Scientist: This site poses a mixed problem: greasy patches that want to be covered sit beside charged side chains that want partners. The target is a VOC family protein from Candidatus Bathyarchaeota archaeon, and the binder is a nanobody. Both are numbered sequentially along the chains below.
Target sequence: MRFTANRDVAISVENLEKSRKFYEETLGLKLVESGTRRAVYDAGHLTLYIVEGMPHPPVLSFTVESLHAAKRRLLKRDCEIVVERENSLYFRNPSGVVFDVIEPK
Starting nanobody: QVQLVESGGGLVQAGGSLRLSCAASGFIPNIIALAWYRQAPGKEREWVAAIIILFGTIKYADSVKGRFTISRDNAKNTVYLQMNSLKPEDTAVYYCYVESDDGYWGQGTQVTVSA

Modelled complex:
């Protein structure tokens, strides 16, 4: 089984409008999607998802062929499943680092 | 439809304590944070305390550090805010907030701290 980085990075910020000014004006990133509580940027080799909510640091994302098999492996390696959805999960490793895992449909 | 209901507000003298509770009426999937906000008259709603479930951490606004404690009882699906050493500046409507795929707000409970 292989976890493949999918180039998506999520960041949660307290004030989306203020954060948009930074990413668009200071960093010059191209806005490719916007919604009520999120903005998505093309950052070249990464896609940045800036979501309004309780602030958290960047979360890296991996794509797997089977979420069920990935979950079993993570649990056997002392990871904690923090959030689980139909086609994705967030886990925390033993060092406290959080990752996203997605199974494409 | 899930509702958040706050309780435990009231009138208290400065230096006193109150314990706020927030109960959810049903299941909320994919919770990534639990928080308390407050709104004083004529001011914007501000964040007070949070459990960042995604990272296993607890955070407080500078104005309440050392006086307020957020906690959770998963068995009762309830979030608490223990407020000690209350000041008149803490007077506000206190709101429970649950962050998941969407945000869920309670209707608020009034806390009034008299001098």
């Amino acid at each position: 089984m292989r976890f493949t980085a999918n180039r998506d990075v999520a960041i949660s910020v307290e004030n989306l409008e203020k954060s948009r000014k930074f990413y668009e004006e200071t960093l010059g990133l191209k806005l490719v999607e916007s919604g009520t509580r999120r903005a998505v940027y093309d950052a070249g080799h990464l896609t940045l998802y800036i979501v309004e909510g309780m602030p958290h640091p960047p979360v890296l994302s991996f794509t797997v062929e089977s979420l069920h098999a990935a979950k079993r492996r993570l649990l056997k390696r002392d990871c904690e499943i923090v959030v689980e959805r139909e086609n994705s999960l967030y886990f925390r490793n033993p060092s406290g680092v959080v990752f996203d895992v997605i199974e494409p449909k | 439809q899930v509702q958040l209901v706050e309780s435990g507000g009231g009138l208290v003298q400065a230096g006193g304590s109150l314990r706020l509770s927030c109960a959810a009426s049903g299941f909320i999937p994919n919770i990534i944070a639990l928080a308390w906000y407050r709104q004083a008259p004529g001011k914007e709603r501000e964040w007070v305390a949070a459990i960042i479930i995604l990272f296993g951490t607890i955070k407080y606004a500078d104005s309440v550090k050392g006086r307020f404690t957020i906690s959770r009882d998963n068995a009762k699906n309830t979030v608490y805010l223990q407020m000690n050493s209350l000041k008149p500046e803490d007077t506000a409507v206190y709101y429970c907030y649950v962050e998941s795929d969407d945000g869920y707000w309670g209707q608020g409970t009034q806390v009034t701290v008299s001098a």
What does the nanobody have to face?

Colleague: On the target, M54, V82, V83 and V98 offer hydrophobic surface, while R37, R85 and R92 bring positive charge and E84 negative charge. Every structure and effect I describe is computed by a prediction model, not measured, and real binding may differ. The reference is the best design so far, at first the starting nanobody.

Scientist: Take D to E at position 102, in CDR3. D102 has no steady target contact. Tell me whether the edit affects how the binder binds.

Colleague: It doesn't appear to; predicted binding is about the same, and the reference stays. E102 has no lasting contact either. The edit keeps the negative charge and adds only a little length, which probably explains the small effect.

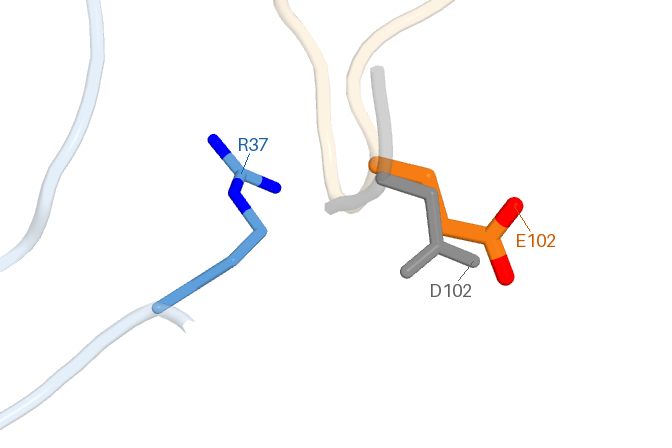
D to E at position 102, with the old side chain in gray, the new one in orange and target residue R37 in blue. Each close-up shows one of several predicted models, with close polar atoms joined by dashes; the text goes by what most predictions agree on, which may be fewer bonds.

Scientist: Next, N to K at position 30, in CDR1. N30 rests against target V83 and R85. Does the edit leave the affinity intact?

Colleague: No, predicted affinity drops, so N30 stays. The model gives no reliable placement for K30. A likely reason is that lysine brings positive charge close to R85, which is also positive.

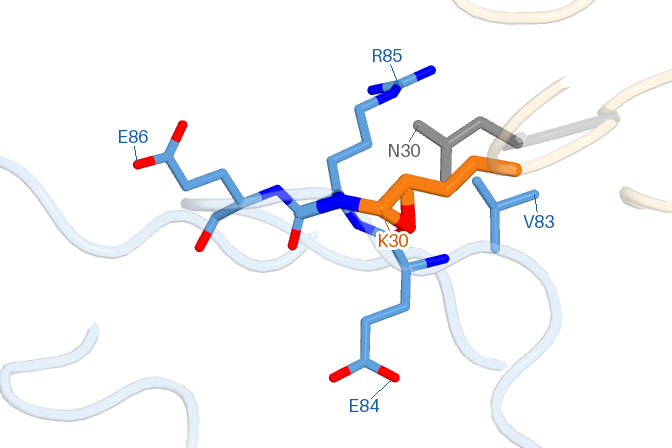
N to K at position 30, near target residues V83, E84, R85 and E86.

Scientist: Now I to V at position 31, also in CDR1. I31 only grazes target V83. Does the mutant retain less affinity than the reference?

Colleague: No, it is predicted to hold about the same, and the reference is unchanged. V31 loses even that faint touch. Both side chains are hydrophobic and similar in size, and there was little contact to lose.

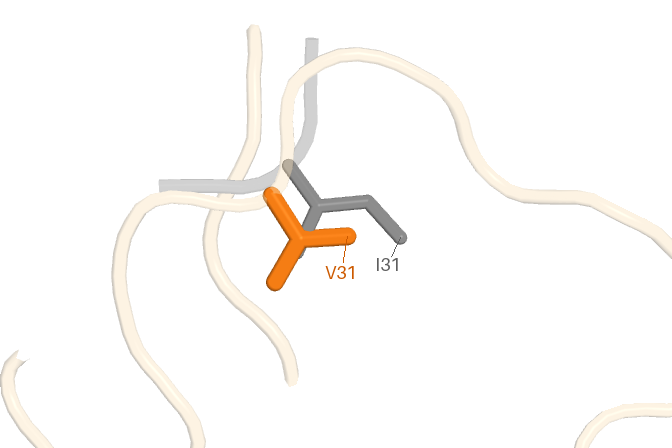
I to V at position 31, with no target residue close enough to be drawn.

Scientist: L to N at position 54, in CDR2. L54 lies against target V82, Y90 and V98, and its backbone hydrogen-bonds to R92. Gain, loss or neutral?

Colleague: Loss, by prediction, and L54 is kept. N54 has no dependable pose, so I can't say which contacts survive. The probable problem is a polar side chain replacing a greasy one among hydrophobic neighbors.

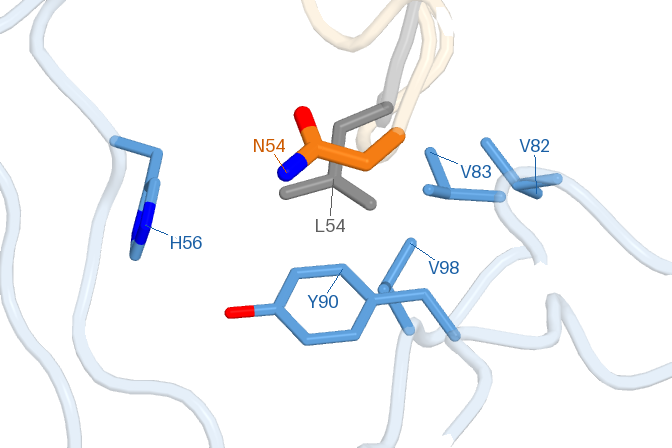
L to N at position 54, with target residues H56, V82, V83, Y90 and V98.

Scientist: E to V at position 99, in CDR3. E99 sits against target G53 and M54, and its side chain hydrogen-bonds to the backbone of M54. Does the edit undermine what the reference already does well?

Colleague: Yes, the model expects it to weaken binding, and E99 remains. V99's placement is uncertain. Valine's side chain can't form a hydrogen bond, so losing that link to M54 is the likeliest cost.

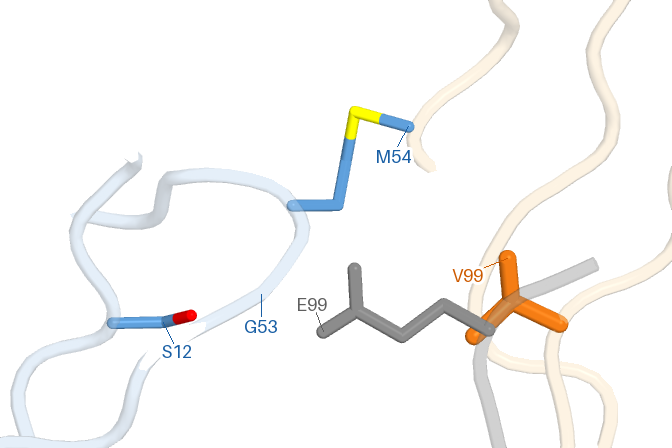
E to V at position 99, beside target residues S12, G53 and M54.

Scientist: D to S at position 101, in CDR3. D101 forms a salt bridge with target R85. Does this edit change binding?

Colleague: It seems to: binding is predicted to weaken, so D101 stays in the reference. S101 isn't placed with confidence. Serine is polar but uncharged, so it can't replace the salt bridge.

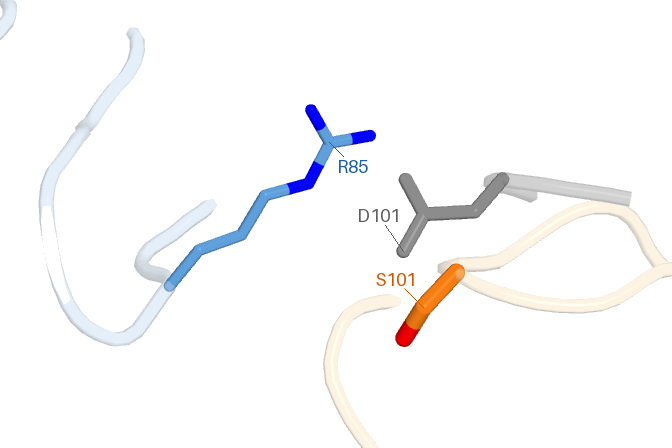
D to S at position 101, facing target residue R85.

Scientist: F to K at position 55, in CDR2. F55 covers target H56, P57 and V98. Is affinity left intact?

Colleague: No, the prediction is a drop, and F55 is retained. K55 has no pose worth trusting. Lysine swaps an aromatic ring for a charged chain, a poor match for hydrophobic neighbors such as V98.

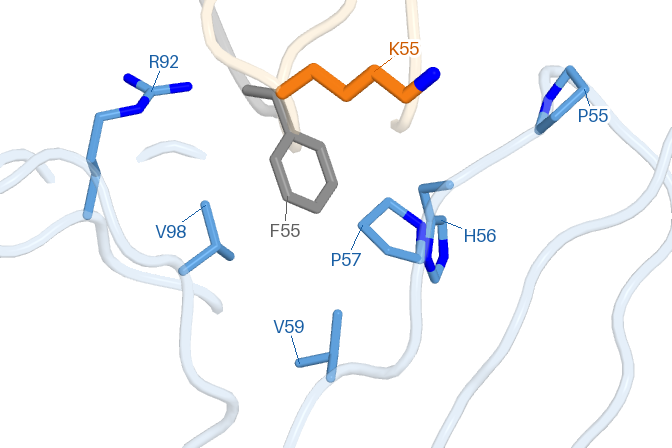
F to K at position 55, with target residues P55, H56, P57, V59, R92 and V98.

Scientist: Back to position 101, this time D to Q. The reference still has the D101 salt bridge to target R85. Does the mutant retain less affinity?

Colleague: Yes, less by prediction, and the aspartate stays. The model is unsure where Q101 goes. Glutamine is larger than serine but also uncharged, so missing charge is an explanation that fits both mutants.

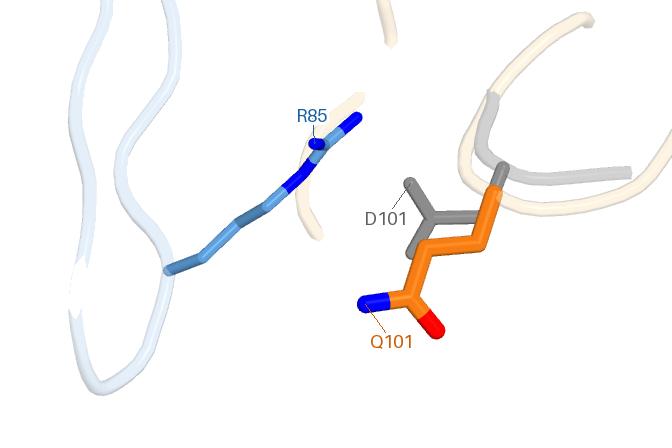
D to Q at position 101, facing target residue R85.

Scientist: G to A at position 56, in CDR2. G56 makes only marginal contact with target R92. How would you label it: gain, loss or neutral?

Colleague: Gain, as predicted, so A56 enters the reference. A56 now nestles against R92. The added methyl group probably supplies that extra contact.

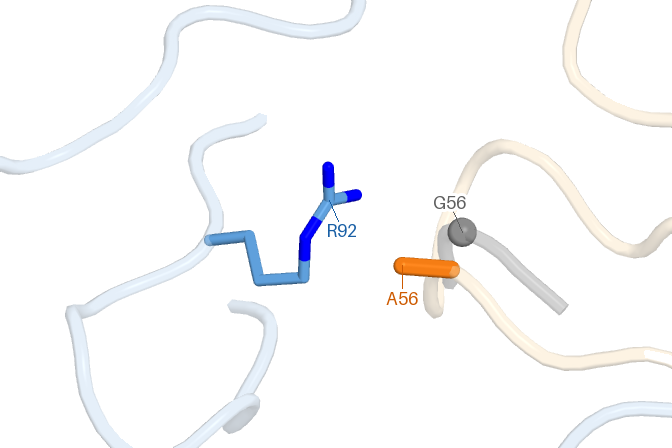
G to A at position 56, beside target residue R92.

Scientist: With A56 in place, try A to W at position 50, in CDR2. A50 touches target M54. Does that undermine the reference's strengths?

Colleague: Yes, and heavily: predicted binding falls far below the reference, which keeps A50. W50 can't be placed reliably. Tryptophan is much larger than alanine, so crowding is a reasonable guess.

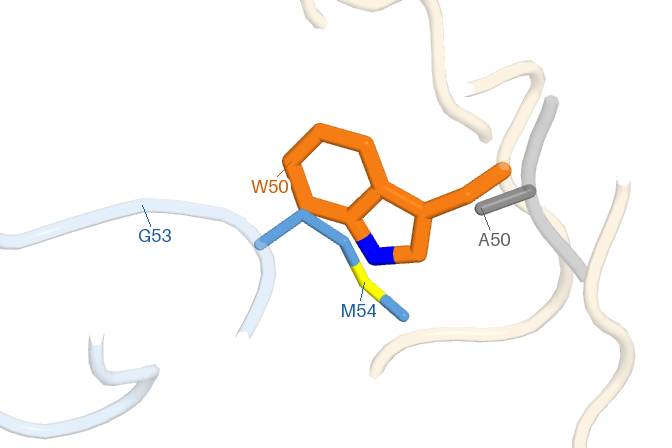
A to W at position 50, near target residues G53 and M54.

Scientist: N to K at position 30 again, now on the A56 reference. Here N30 contacts target V83, and its side chain hydrogen-bonds to the backbone of E84. Does the edit affect binding?

Colleague: It seems to: the model predicts a large loss, and N30 stays. K30 again lacks a confident position. Added positive charge near R85 remains a plausible reason, as in the earlier background.

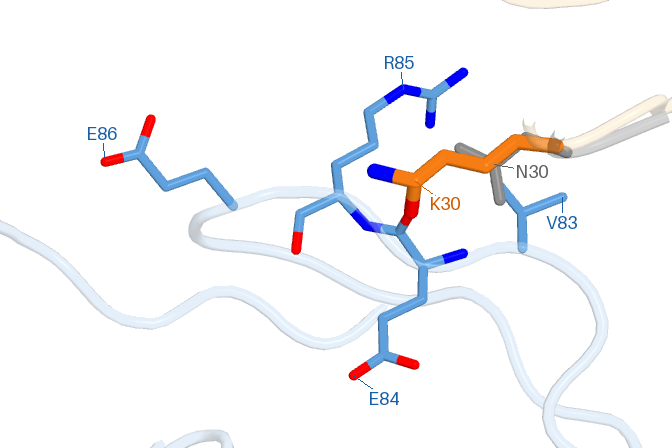
N to K at position 30 in the A56 background, near target residues V83, E84, R85 and E86.

Scientist: I to V at position 53, in CDR2. The backbone of I53 hydrogen-bonds to target R92. Does affinity stay intact?

Colleague: No, it is predicted to increase, and V53 joins A56 in the reference. V53 keeps the same backbone hydrogen bond, so the listed contacts don't explain the gain.

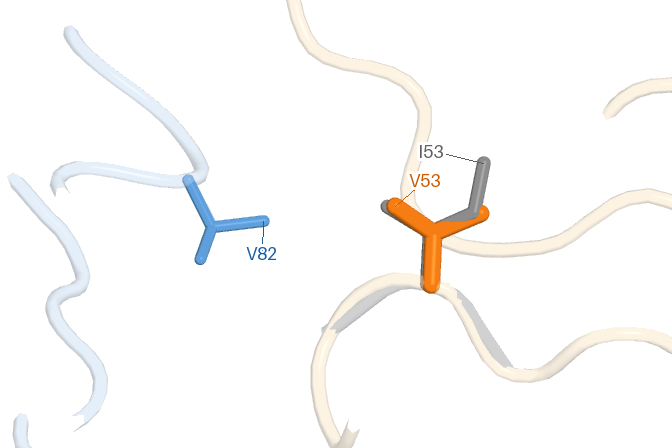
I to V at position 53, with target residue V82.

Scientist: I to S at position 52, in CDR2. I52 presses against target M54. Does the mutant hold less affinity than the reference?

Colleague: Yes, far less by prediction, so I52 is kept. S52's pose is unresolved. Serine is smaller and polar, which likely makes it a weak partner for hydrophobic M54.

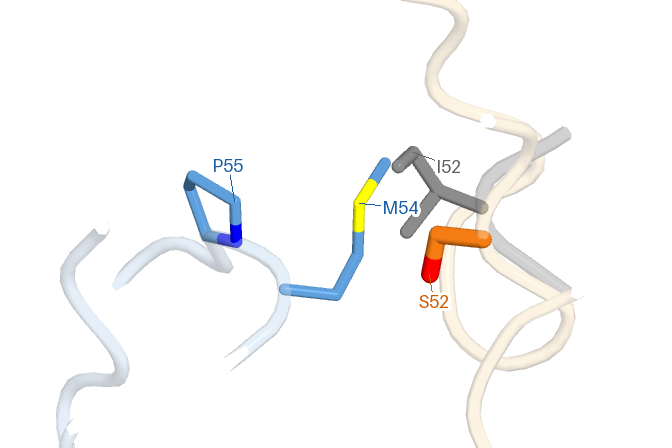
I to S at position 52, near target residues M54 and P55.

Scientist: L to A at position 54. In the current reference L54 meets target H56, V82, Y90 and V98, and its backbone still hydrogen-bonds to R92. Gain, loss or neutral?

Colleague: Loss, and a large one in the prediction; L54 stays. The model settles on no clear pose for A54. Alanine is hydrophobic but small, so it probably covers too little. With the asparagine result, this suggests the site wants both greasiness and size.

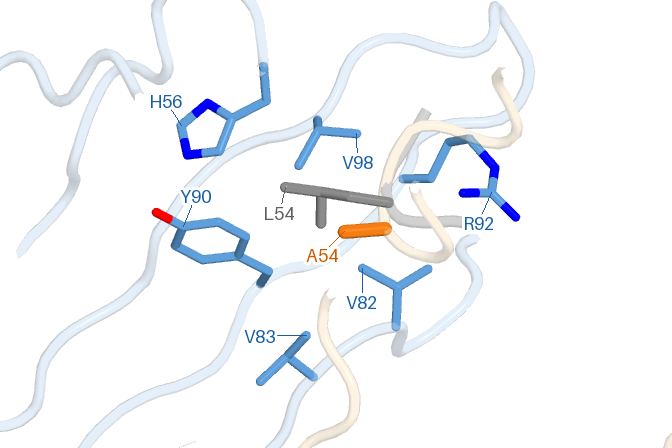
L to A at position 54, with target residues H56, V82, V83, Y90, R92 and V98.

Scientist: N to Y at position 30. N30 touches target V83 and hydrogen-bonds through its side chain to the backbone of E84. Does tyrosine undermine that?

Colleague: It does, with weaker binding predicted, so asparagine remains. Yet Y30 is seen against V83, E84 and R85, and the binder's A50 gains contact with M54. More contacts don't bring stronger predicted binding here; the missing hydrogen bond to E84 may matter.

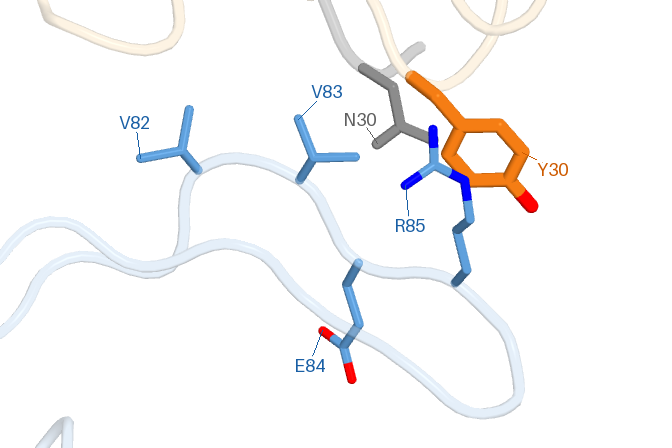
N to Y at position 30, with target residues V82, V83, E84 and R85.

Scientist: F to L at position 55. F55 now covers target H56, P57, V59 and V98. Does the edit change how the binder binds?

Colleague: It appears to: a large loss is predicted, and F55 is kept. L55 has no well-defined pose. Leucine is still hydrophobic, so the lost aromatic ring is the likelier issue.

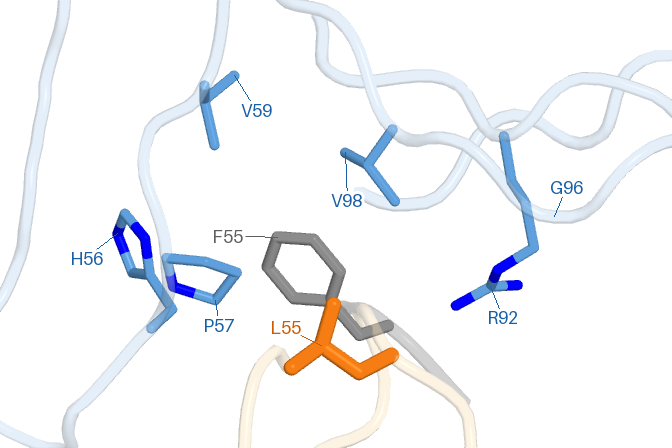
F to L at position 55, with target residues H56, P57, V59, R92, G96 and V98.

Scientist: G to I at position 103, in CDR3. G103 has no steady target contact. Does the edit leave affinity as it was?

Colleague: No, the model predicts an increase, and I103 joins V53 and A56 in the reference. I103 now lies against target R37, and the binder's Y97 picks up contact with M54. The larger side chain probably helps by reaching a surface that glycine left uncovered.

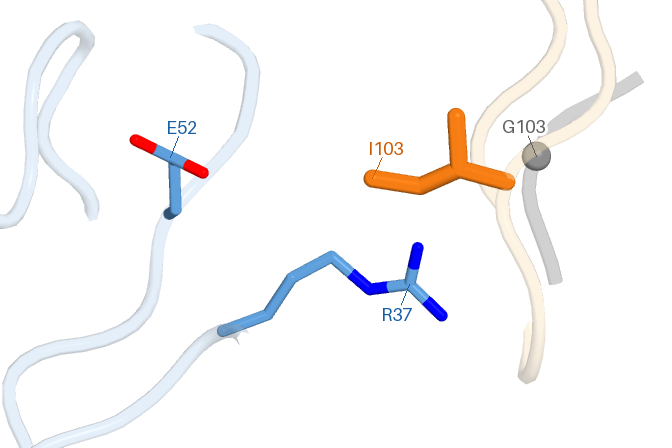
G to I at position 103, near target residues R37 and E52.

Scientist: F to W at position 55. F55 still meets target H56, P57, V59 and V98. Does tryptophan retain less affinity than the reference?

Colleague: Yes, less by prediction, so phenylalanine stays. W55 keeps all four contacts, but elsewhere the binder's W47 loses M54 and L54 loses H56. Tryptophan's extra bulk may disturb those neighbors.

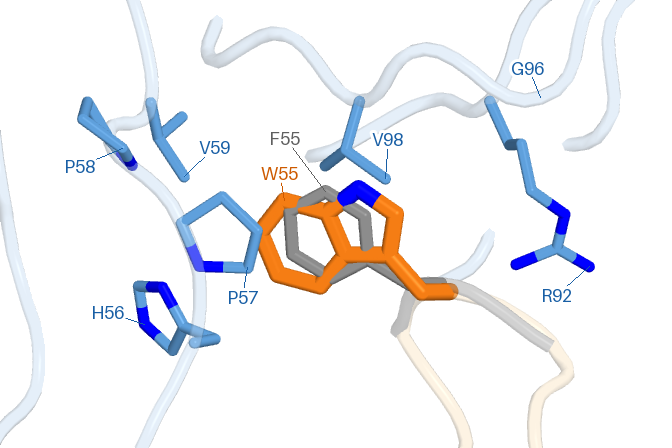
F to W at position 55, with target residues H56, P57, P58, V59, R92, G96 and V98.

Scientist: A to S at position 56. A56 sits against target R92. Gain, loss or neutral?

Colleague: Neutral, by prediction; the reference keeps A56. S56 makes the same contact. Both side chains are small, and serine's hydroxyl brings no evident advantage.

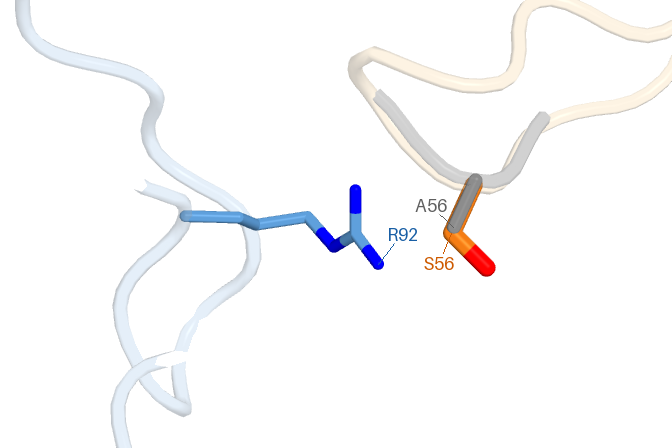
A to S at position 56, beside target residue R92.

Scientist: So where does the reference end up?

Colleague: It carries I to V at position 53, G to A at position 56 and G to I at position 103. Together they are predicted to give far stronger binding than the start.
Final nanobody: QVQLVESGGGLVQAGGSLRLSCAASGFIPNIIALAWYRQAPGKEREWVAAIIVLFATIKYADSVKGRFTISRDNAKNTVYLQMNSLKPEDTAVYYCYVESDDIYWGQGTQVTVSA

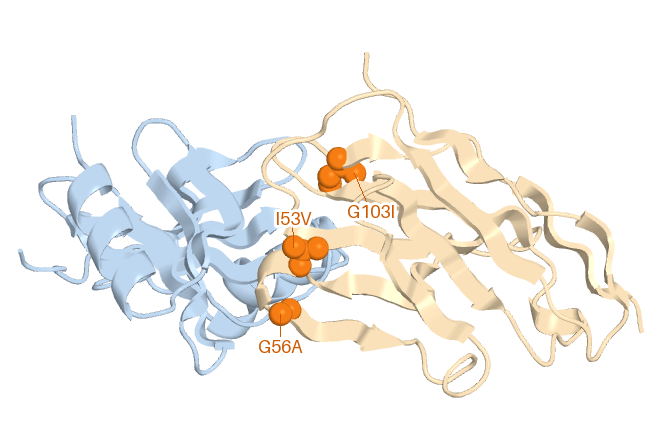
The whole final complex, with the target in pale blue, the binder in pale orange and the side chains that differ from the start as orange spheres.

Scientist: What does this target want from a binder?

Colleague: The predictions favor a hydrophobic center with polar contacts around it. Leucine at 54 and phenylalanine at 55 cover the patch that includes V98. Position 54 wants greasiness and size, while 55 favors phenylalanine over leucine, tryptophan or lysine. Around M54, keep isoleucine at 52 and small alanine at 50; A33, Y37 and W47 also touch it, but no edit tests them.

Scientist: And the polar contacts?

Colleague: Keep aspartate at 101 for the salt bridge to R85, glutamate at 99 for the hydrogen bond to M54's backbone, and asparagine at 30, where both lysine and tyrosine are predicted to lose. At 56, alanine beats glycine in the predictions and serine matches alanine. Valine at 53 and isoleucine at 103 are favored too, though the contacts leave valine's benefit unexplained. Positions 31 and 102 appear to tolerate the conservative swaps tried. The predictions advise against adding positive charge near R85, removing the acids at 99 and 101, or putting polar side chains in the greasy center. Nor do they support assuming that a bigger side chain with more contacts will raise predicted affinity.